The starting design is an antibody Fv modelled against the bacterial spore germination protein GerE. Its structures are computed, and each substitution's effect is inferred from a prediction of the interface rather than measured.

Target sequence: MHINNYRDNVGHMKKLLTNREKEIFELLVQNRDTDQIAALLNISSKTVRNHISNVIQKLGVKGRSQALLELIKMQAINL

Starting design: VH: EVQLVESGGGLVQPGGSLRLSCAASGFTFSGHMMNWVRQAPGKGLEWVGQILSADNSYTTHYAESVKGRFTISRDDSKNSLYLQMNSLKTEDTAVYYCARGQLNTPGGMDYWGQGTTVTVSS VL: DIVMTQTPLSLSVTPGQPASISCKSSQSRNPHLLKRFLNWVLQKPGQSPQRLIYEASNRASGVPDRFSGSGSGTDFTLKISRVEAEDVGVYYCMQSFQGYTFGQGTKLEIK

This is the structural model for those sequences.
Amino acid sequence: MHINNYRDNVGHMKKLLTNREKEIFELLVQNRDTDQIAALLNISSKTVRNHISNVIQKLGVKGRSQALLELIKMQAINL
Amino acid sequence: EVQLVESGGGLVQPGGSLRLSCAASGFTFSGHMMNWVRQAPGKGLEWVGQILSADNSYTTHYAESVKGRFTISRDDSKNSLYLQMNSLKTEDTAVYYCARGQLNTPGGMDYWGQGTTVTVSS
Amino acid sequence: DIVMTQTPLSLSVTPGQPASISCKSSQSRNPHLLKRFLNWVLQKPGQSPQRLIYEASNRASGVPDRFSGSGSGTDFTLKISRVEAEDVGVYYCMQSFQGYTFGQGTKLEIK
Repeated sequence: MHINNYRDNVGHMKKLLTNREKEIFELLVQNRDTDQIAALLNISSKTVRNHISNVIQKLGVKGRSQALLELIKMQAINL
Repeated sequence: EVQLVESGGGLVQPGGSLRLSCAASGFTFSGHMMNWVRQAPGKGLEWVGQILSADNSYTTHYAESVKGRFTISRDDSKNSLYLQMNSLKTEDTAVYYCARGQLNTPGGMDYWGQGTTVTVSS
Repeated sequence: DIVMTQTPLSLSVTPGQPASISCKSSQSRNPHLLKRFLNWVLQKPGQSPQRLIYEASNRASGVPDRFSGSGSGTDFTLKISRVEAEDVGVYYCMQSFQGYTFGQGTKLEIK
């Protein structure tokens, strides 16, 4: 379900995530919670949660832990 | 245009208390994260702390050097930012600036006030 | 806290010549994230600080294009292509990724 817009790292179409979604999940990998991410990016915690929900839905997974695992496997976010 | 004006500085003895104010105008104050930054005489800049907007429940964060002694608050209806300083030490002597966080931008401070001077001395 | 180390701490430049200031972060974990949180600030003599560069490379409004920021990972640079008399002051880098910390400052003077 989450595979529609992904190519290898030299191709196009790896826009599964928006720039903001990628940024938020890269911060989640750094063990930051939603309130910390909101403060870092100077956006609301509700906005952070909405971005996380959108990614979970795009990937068709059960929660953010599974979303992180999938994004790492796909090399969609930097560690 | 955007203005930030600090006030409330003065001379205080060690162990004393002082409250600084920052009056904001020229922008929608309530939407912005706000910061306090200080500069000891002849020294560089040191971040003191921040207070987030209502959208983030007015959460505060502090530098370790002031945690437990300083409290940041705001009153959006008065476009005002405050710094309550308790248990003051001589090393708290500095010019104190308020600084505005730029919307939707990580961490930057795009406008600064003129500063108010706090002197902690016997 | 992350320590930001600036070099040089003092710089004397002939008008019209370039200047370069280095800022290095003690942050070794997740260096690819720091760029978004890296700022440069100028304090002119007798004035309040003013922002020059945000997100490592974006000029703030009203900052002349002779100022440029670059870098990634832990190493960042501010360059002035042609120094003018109005550029005198102390330049600070600042990171907001983990706490907020400033470099020690680099004092720029005209020779």

Numbering is sequential along each chain; H: and L: mark the heavy and light chains, and unprefixed residues belong to GerE. The heavy chain surrounds the target's Asn42 loop. H:Met33 rests against Asn42, H:Leu52 against Ala39 and H:Pro106 against Leu41, while H:Asn56 and the H:Gln102 backbone hydrogen-bond to the loop. L:Phe37 covers helical Leu40 and Leu41, L:His32 meets Asn78, and L:Arg36 pairs with Glu23 near Arg20. This design is the first reference, the running best against which candidates are compared.

## Candidate 1: H:Met33

Changing H:methionine 33 to phenylalanine leaves predicted binding about the same. The ring keeps the Asn42 contact and reaches Ala38 and Ala39, but H:Asn56 loses its contacts with Ser44 and Ser45, perhaps offsetting the gain. The reference stands.

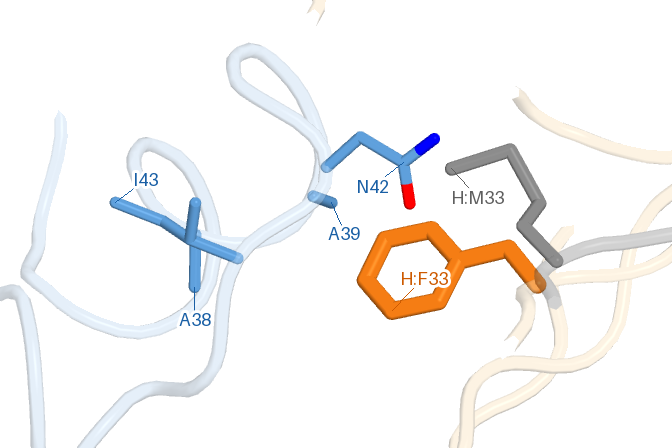
H:methionine 33 (gray) to phenylalanine (orange), with target Ala38, Ala39 and Asn42 (blue). Only one of the repeated predictions is pictured each time, with dashes for its possible hydrogen bonds; the text follows the consensus of the predictions, so the two can differ.

## Candidate 2: L:Phe37 and L:Phe97

Together, L:phenylalanine 37 to tyrosine and L:phenylalanine 97 to glutamine are predicted to weaken binding greatly. The original residues cover Leu40 and Leu41 and bond through the backbone to Arg32, respectively. Added polarity may suit this surface poorly, but the rejected candidate cannot be placed reliably.

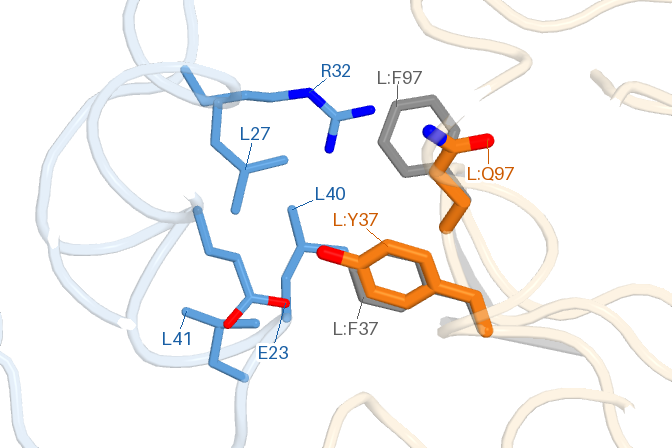
L:Tyr37 and L:Gln97 overlaid on the earlier pose, with Arg32, Leu40 and Leu41.

## Candidate 3: H:Thr105

Changing H:threonine 105 to valine is predicted to strengthen binding. Threonine only grazes Leu41 and Asn42, whereas valine's backbone hydrogen-bonds to Asn42. Exchanging a hydroxyl for a methyl may help CDR-H3 settle beside the leucine. This becomes the reference.

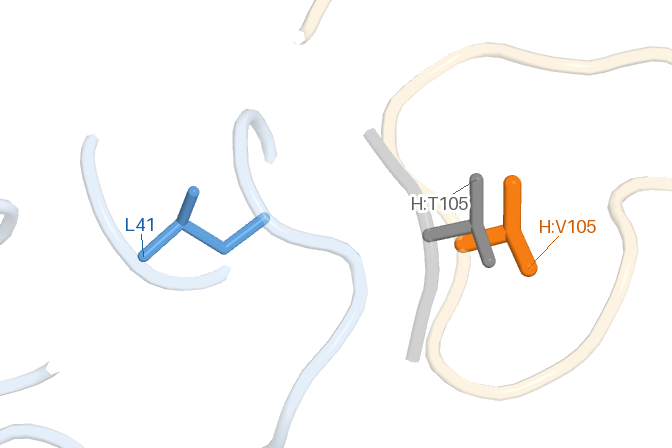
H:threonine 105 to valine, beside Leu41.

## Candidate 4: L:His32 and L:Asn58

With L:histidine 32 to glutamate and L:asparagine 58 to lysine, the design is predicted to bind much worse. Packing against Asn78 fades and L:Asn30 loses its hydrogen bond to Gln30, although L:Leu33 gains contact with Leu27. Neither residue at L:58 engages GerE consistently. The effects cannot be separated, and the pair is dropped.

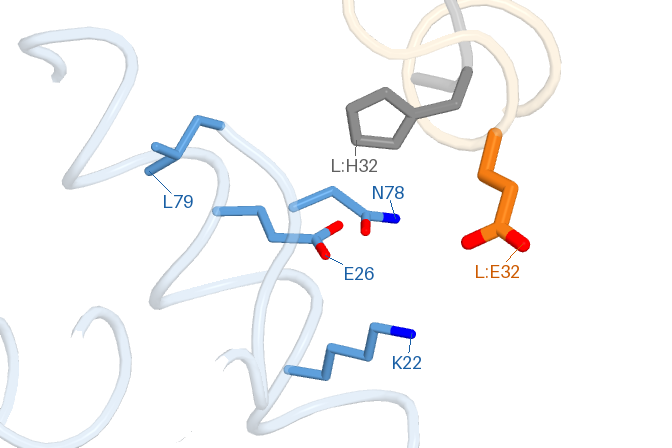
L:histidine 32 to glutamate, with Glu26, Asn78 and Leu79.

## Candidate 5: H:Val105 through H:Gly107

Combining H:valine 105 to threonine, H:proline 106 to glycine and H:glycine 107 to phenylalanine is predicted to weaken binding sharply. In the reference, which is retained, this stretch runs along Asn42, Leu41 and Leu40. Losing proline's rigidity or adding bulk could disrupt it, though no dependable pose shows how.

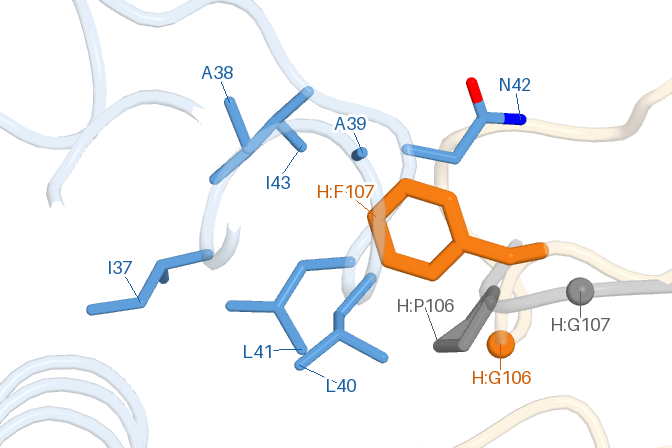
H:Gly106 and H:Phe107 superimposed on the earlier pose, with Leu40, Leu41 and Asn42.

## Candidate 6: H:Met33 and L:Arg36

A candidate carrying H:methionine 33 to phenylalanine and L:arginine 36 to asparagine is predicted to bind better. L:Asn36 replaces the Glu23 salt bridge with a hydrogen bond and removes a positive charge near Arg20, which now bonds to the H:Asn104 backbone. H:Phe33 adds Ala39 packing, while H:Asn56 loses its Ser45 bond. Since phenylalanine alone made little difference earlier, relief of repulsion is a plausible explanation, though the two may cooperate. Both enter the reference.

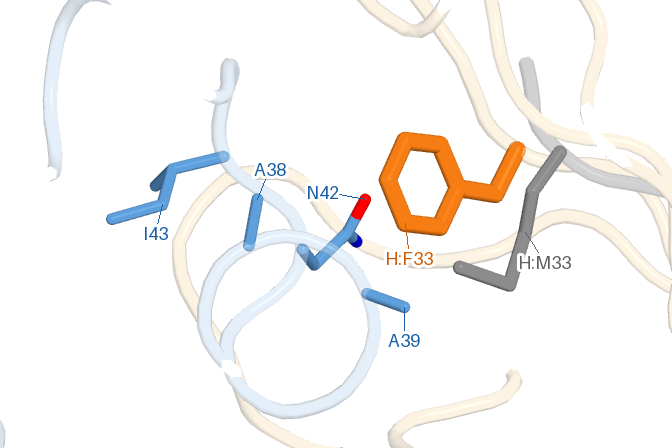
H:methionine 33 to phenylalanine, with Ala39 and Asn42.

## Candidate 7: L:Asn36 and L:Phe37

Predicted binding falls steeply with L:asparagine 36 to aspartate and L:phenylalanine 37 to glutamate. The complex is too uncertain to read, but aspartate would confront Glu23 with like charge, and glutamate would replace a ring against two leucines. Neither is kept.

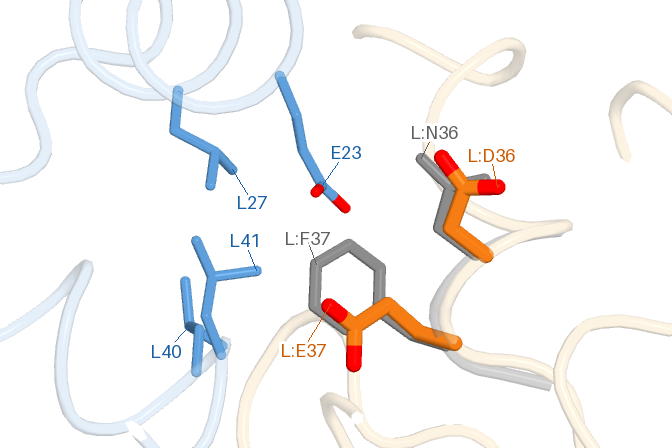
L:Asp36 and L:Glu37 laid over the earlier pose, with Glu23, Leu40 and Leu41.

## Candidate 8: H:Asn104, L:His32 and L:Phe97

The substitutions H:asparagine 104 to glycine, L:histidine 32 to glutamine and L:phenylalanine 97 to leucine leave predicted binding essentially unchanged. H:Gly104 loses Ile43 packing but preserves backbone bonds to Arg20 and Asn42; L:Leu97 likewise holds Arg32, and L:Gln32 still meets Asn78. Reliance on backbone atoms may explain much of this tolerance. The reference stays.

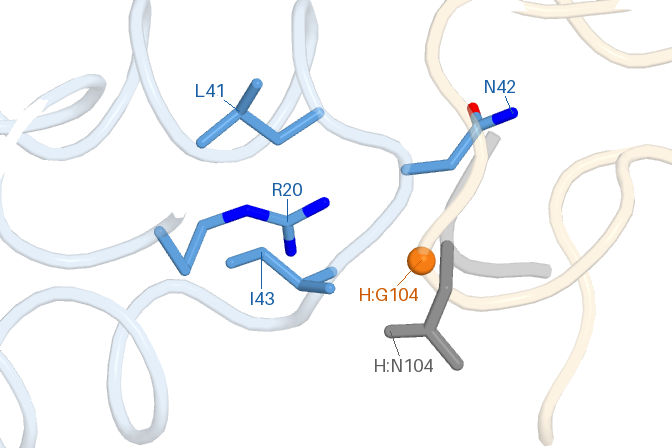
H:asparagine 104 to glycine, with Arg20, Asn42 and Ile43.

## Candidate 9: H:Leu52, L:Leu33 and L:Asn36

Changing H:leucine 52 to isoleucine, L:leucine 33 to valine and L:asparagine 36 to isoleucine is predicted to weaken binding substantially. H:Ile52 retains Ala39, but the shorter L:Val33 nearly loses Glu26, and L:Ile36 lies against Glu23 without a hydrogen bond. Leaving that carboxylate beside a nonpolar group may outweigh new contacts with Ala38, Ser45 and Asn78. The set is discarded.

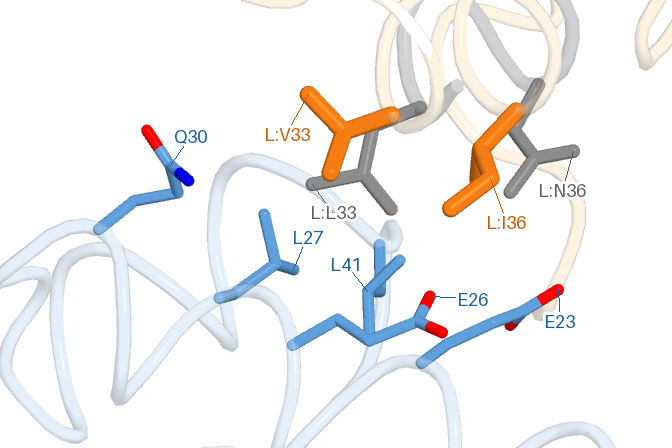
The substituted L:Val33 and L:Ile36, with Glu23, Glu26 and Leu27.

## Candidate 10: H:Pro106

With H:proline 106 to arginine alone, the design is predicted to bind far worse. A compact ring against Leu41 becomes a long, charged side chain, and no reliable placement emerges. Proline, which is retained, probably supplies hydrophobic contact, loop shape or both.

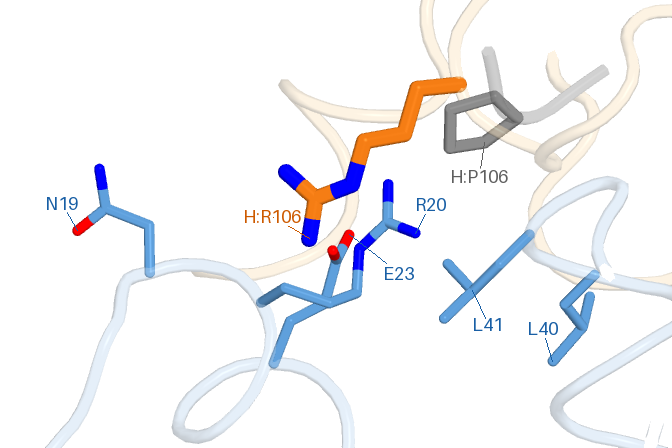
H:proline 106 to arginine, overlaid on the earlier pose with Arg20, Glu23 and Leu41.

## Candidate 11: H:Asn56 and H:Asn104

Pairing H:asparagine 56 to histidine with H:asparagine 104 to arginine is predicted to weaken binding. H:His56 keeps the bond to the Ile43 backbone and adds Ala38 packing. H:Arg104 holds Asn42 and Ile43 but loses Arg20, possibly through repulsion, and L:Asn30 loses its packing against Gln30. Neither substitution carries forward.

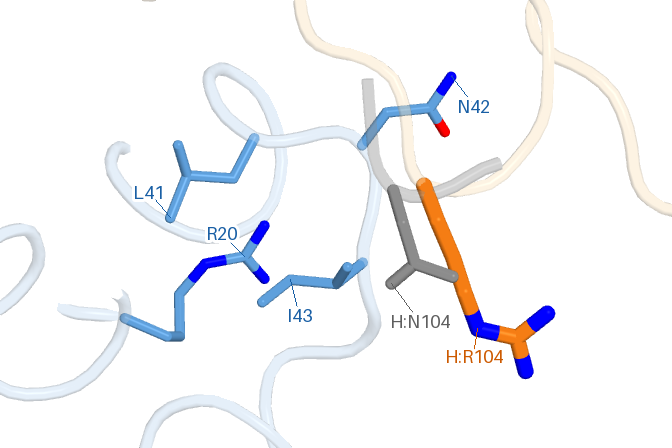
H:asparagine 104 to arginine, with Arg20, Asn42 and Ile43.

## Candidate 12: H:Gln102

Changing H:glutamine 102 to glutamate makes little difference to predicted binding. Both bond to Asn42 through their backbone, which presumably makes the charge unimportant. The reference is unchanged.

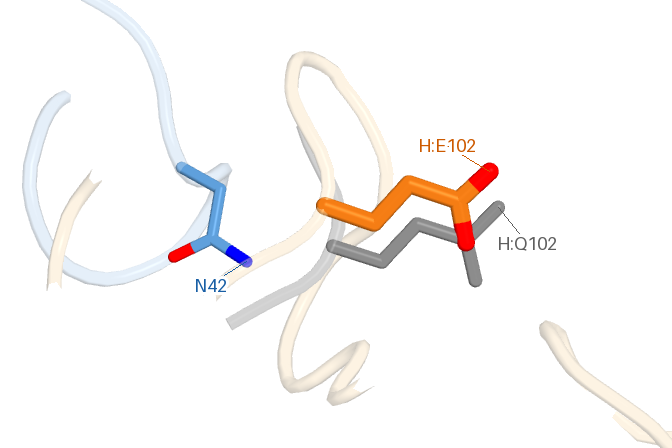
H:glutamine 102 to glutamate, beside Asn42.

## Candidate 13: L:His32

With L:histidine 32 to tyrosine, the design is predicted to bind about equally well. The larger ring keeps Asn78, reaches Glu26 and Leu79, and hydrogen-bonds to Gln30 and the Asn78 backbone. These richer contacts do not explain the flat result, and histidine stays.

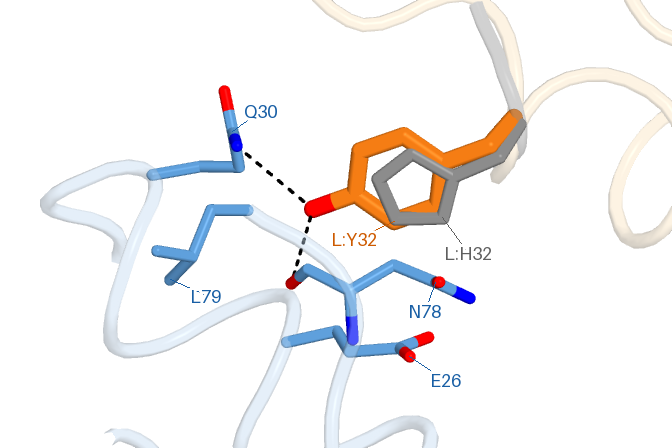
L:histidine 32 to tyrosine, with Glu26, Gln30, Asn78 and Leu79.

## Candidate 14: H:Leu103, L:His32 and L:Leu34

Together, H:leucine 103 to proline, L:histidine 32 to glutamate and L:leucine 34 to phenylalanine are predicted to strengthen binding. H:103 still only brushes Asn42, L:34 still lacks a stable contact, and L:Glu32 largely releases Asn78. Nearby, however, L:Arg29 gains Gln30 packing and a bond to the Leu79 backbone, while L:Asn30 trades Gln30 packing for a bond to Glu26. This suggests a rearrangement of CDR-L1 that cannot be assigned to one substitution. All three join the reference.

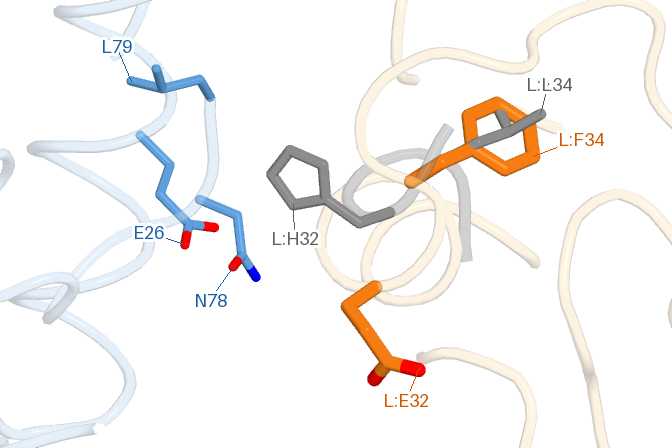
The substituted L:Glu32 and L:Phe34, with Glu26, Asn78 and Leu79.

## Candidate 15: H:Phe33, H:Val105 and L:Arg29

Combining H:phenylalanine 33 to histidine, H:valine 105 to threonine and L:arginine 29 to glutamate is predicted to weaken binding severely. In the reference, H:Phe33 covers Ala39 and Asn42, H:Val105 now only skims Leu41 and Asn42, and L:Arg29 holds Gln30 and Leu79. Greater polarity or charge reversal could be responsible, but the new contacts are unresolved. The reference is retained.

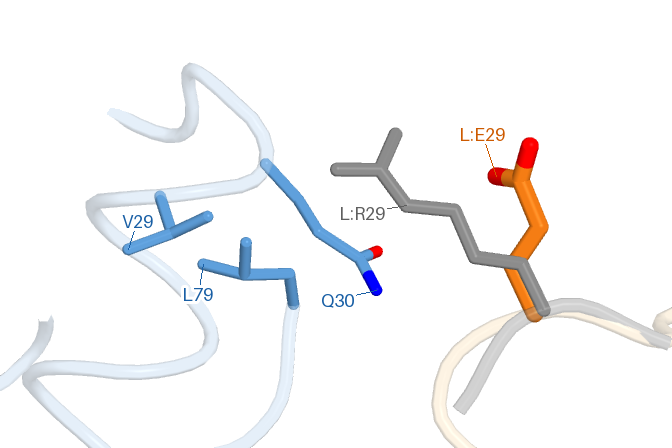
L:arginine 29 to glutamate, placed on the earlier pose with Val29, Gln30 and Leu79.

## The resulting interface

Candidate 14 is the best design overall, with a confidently modelled interface and much stronger predicted binding than the start. It carries H:Phe33, H:Pro103, H:Val105, L:Glu32, L:Phe34 and L:Asn36.

Final design: VH: EVQLVESGGGLVQPGGSLRLSCAASGFTFSGHFMNWVRQAPGKGLEWVGQILSADNSYTTHYAESVKGRFTISRDDSKNSLYLQMNSLKTEDTAVYYCARGQPNVPGGMDYWGQGTTVTVSS VL: DIVMTQTPLSLSVTPGQPASISCKSSQSRNPELFKNFLNWVLQKPGQSPQRLIYEASNRASGVPDRFSGSGSGTDFTLKISRVEAEDVGVYYCMQSFQGYTFGQGTKLEIK

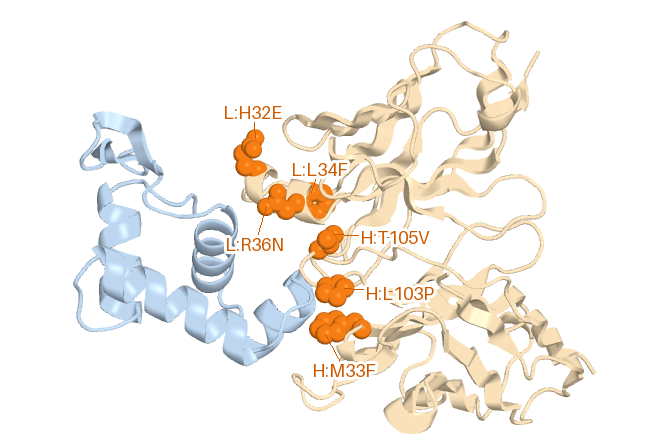
The final complex, with GerE pale blue, the binder pale orange and substituted side chains as orange spheres.

The predictions favor nonpolar cover for Ala39, Leu40 and Leu41, supplied by H:Phe33, H:Leu52, L:Phe37 and H:Pro106, with valine preferred over threonine at H:105. Single substitutions support the choices at H:105 and H:106 most directly. Asn42 and Arg20 are held by the CDR-H3 backbone, so side chains at H:102 and H:104 appear free to vary while those bonds survive.

On the light chain, the predictions favor a neutral hydrogen-bonding residue at L:36 facing Glu23, leucine at L:33 along the same helix, and a loop that brings L:Arg29 and L:Asn30 to Gln30, Leu79 and Glu26. They disfavor arginine at H:106 and, on evidence from combined substitutions, polar replacements at L:37, charged or nonpolar residues at L:36, and positive charge near Arg20.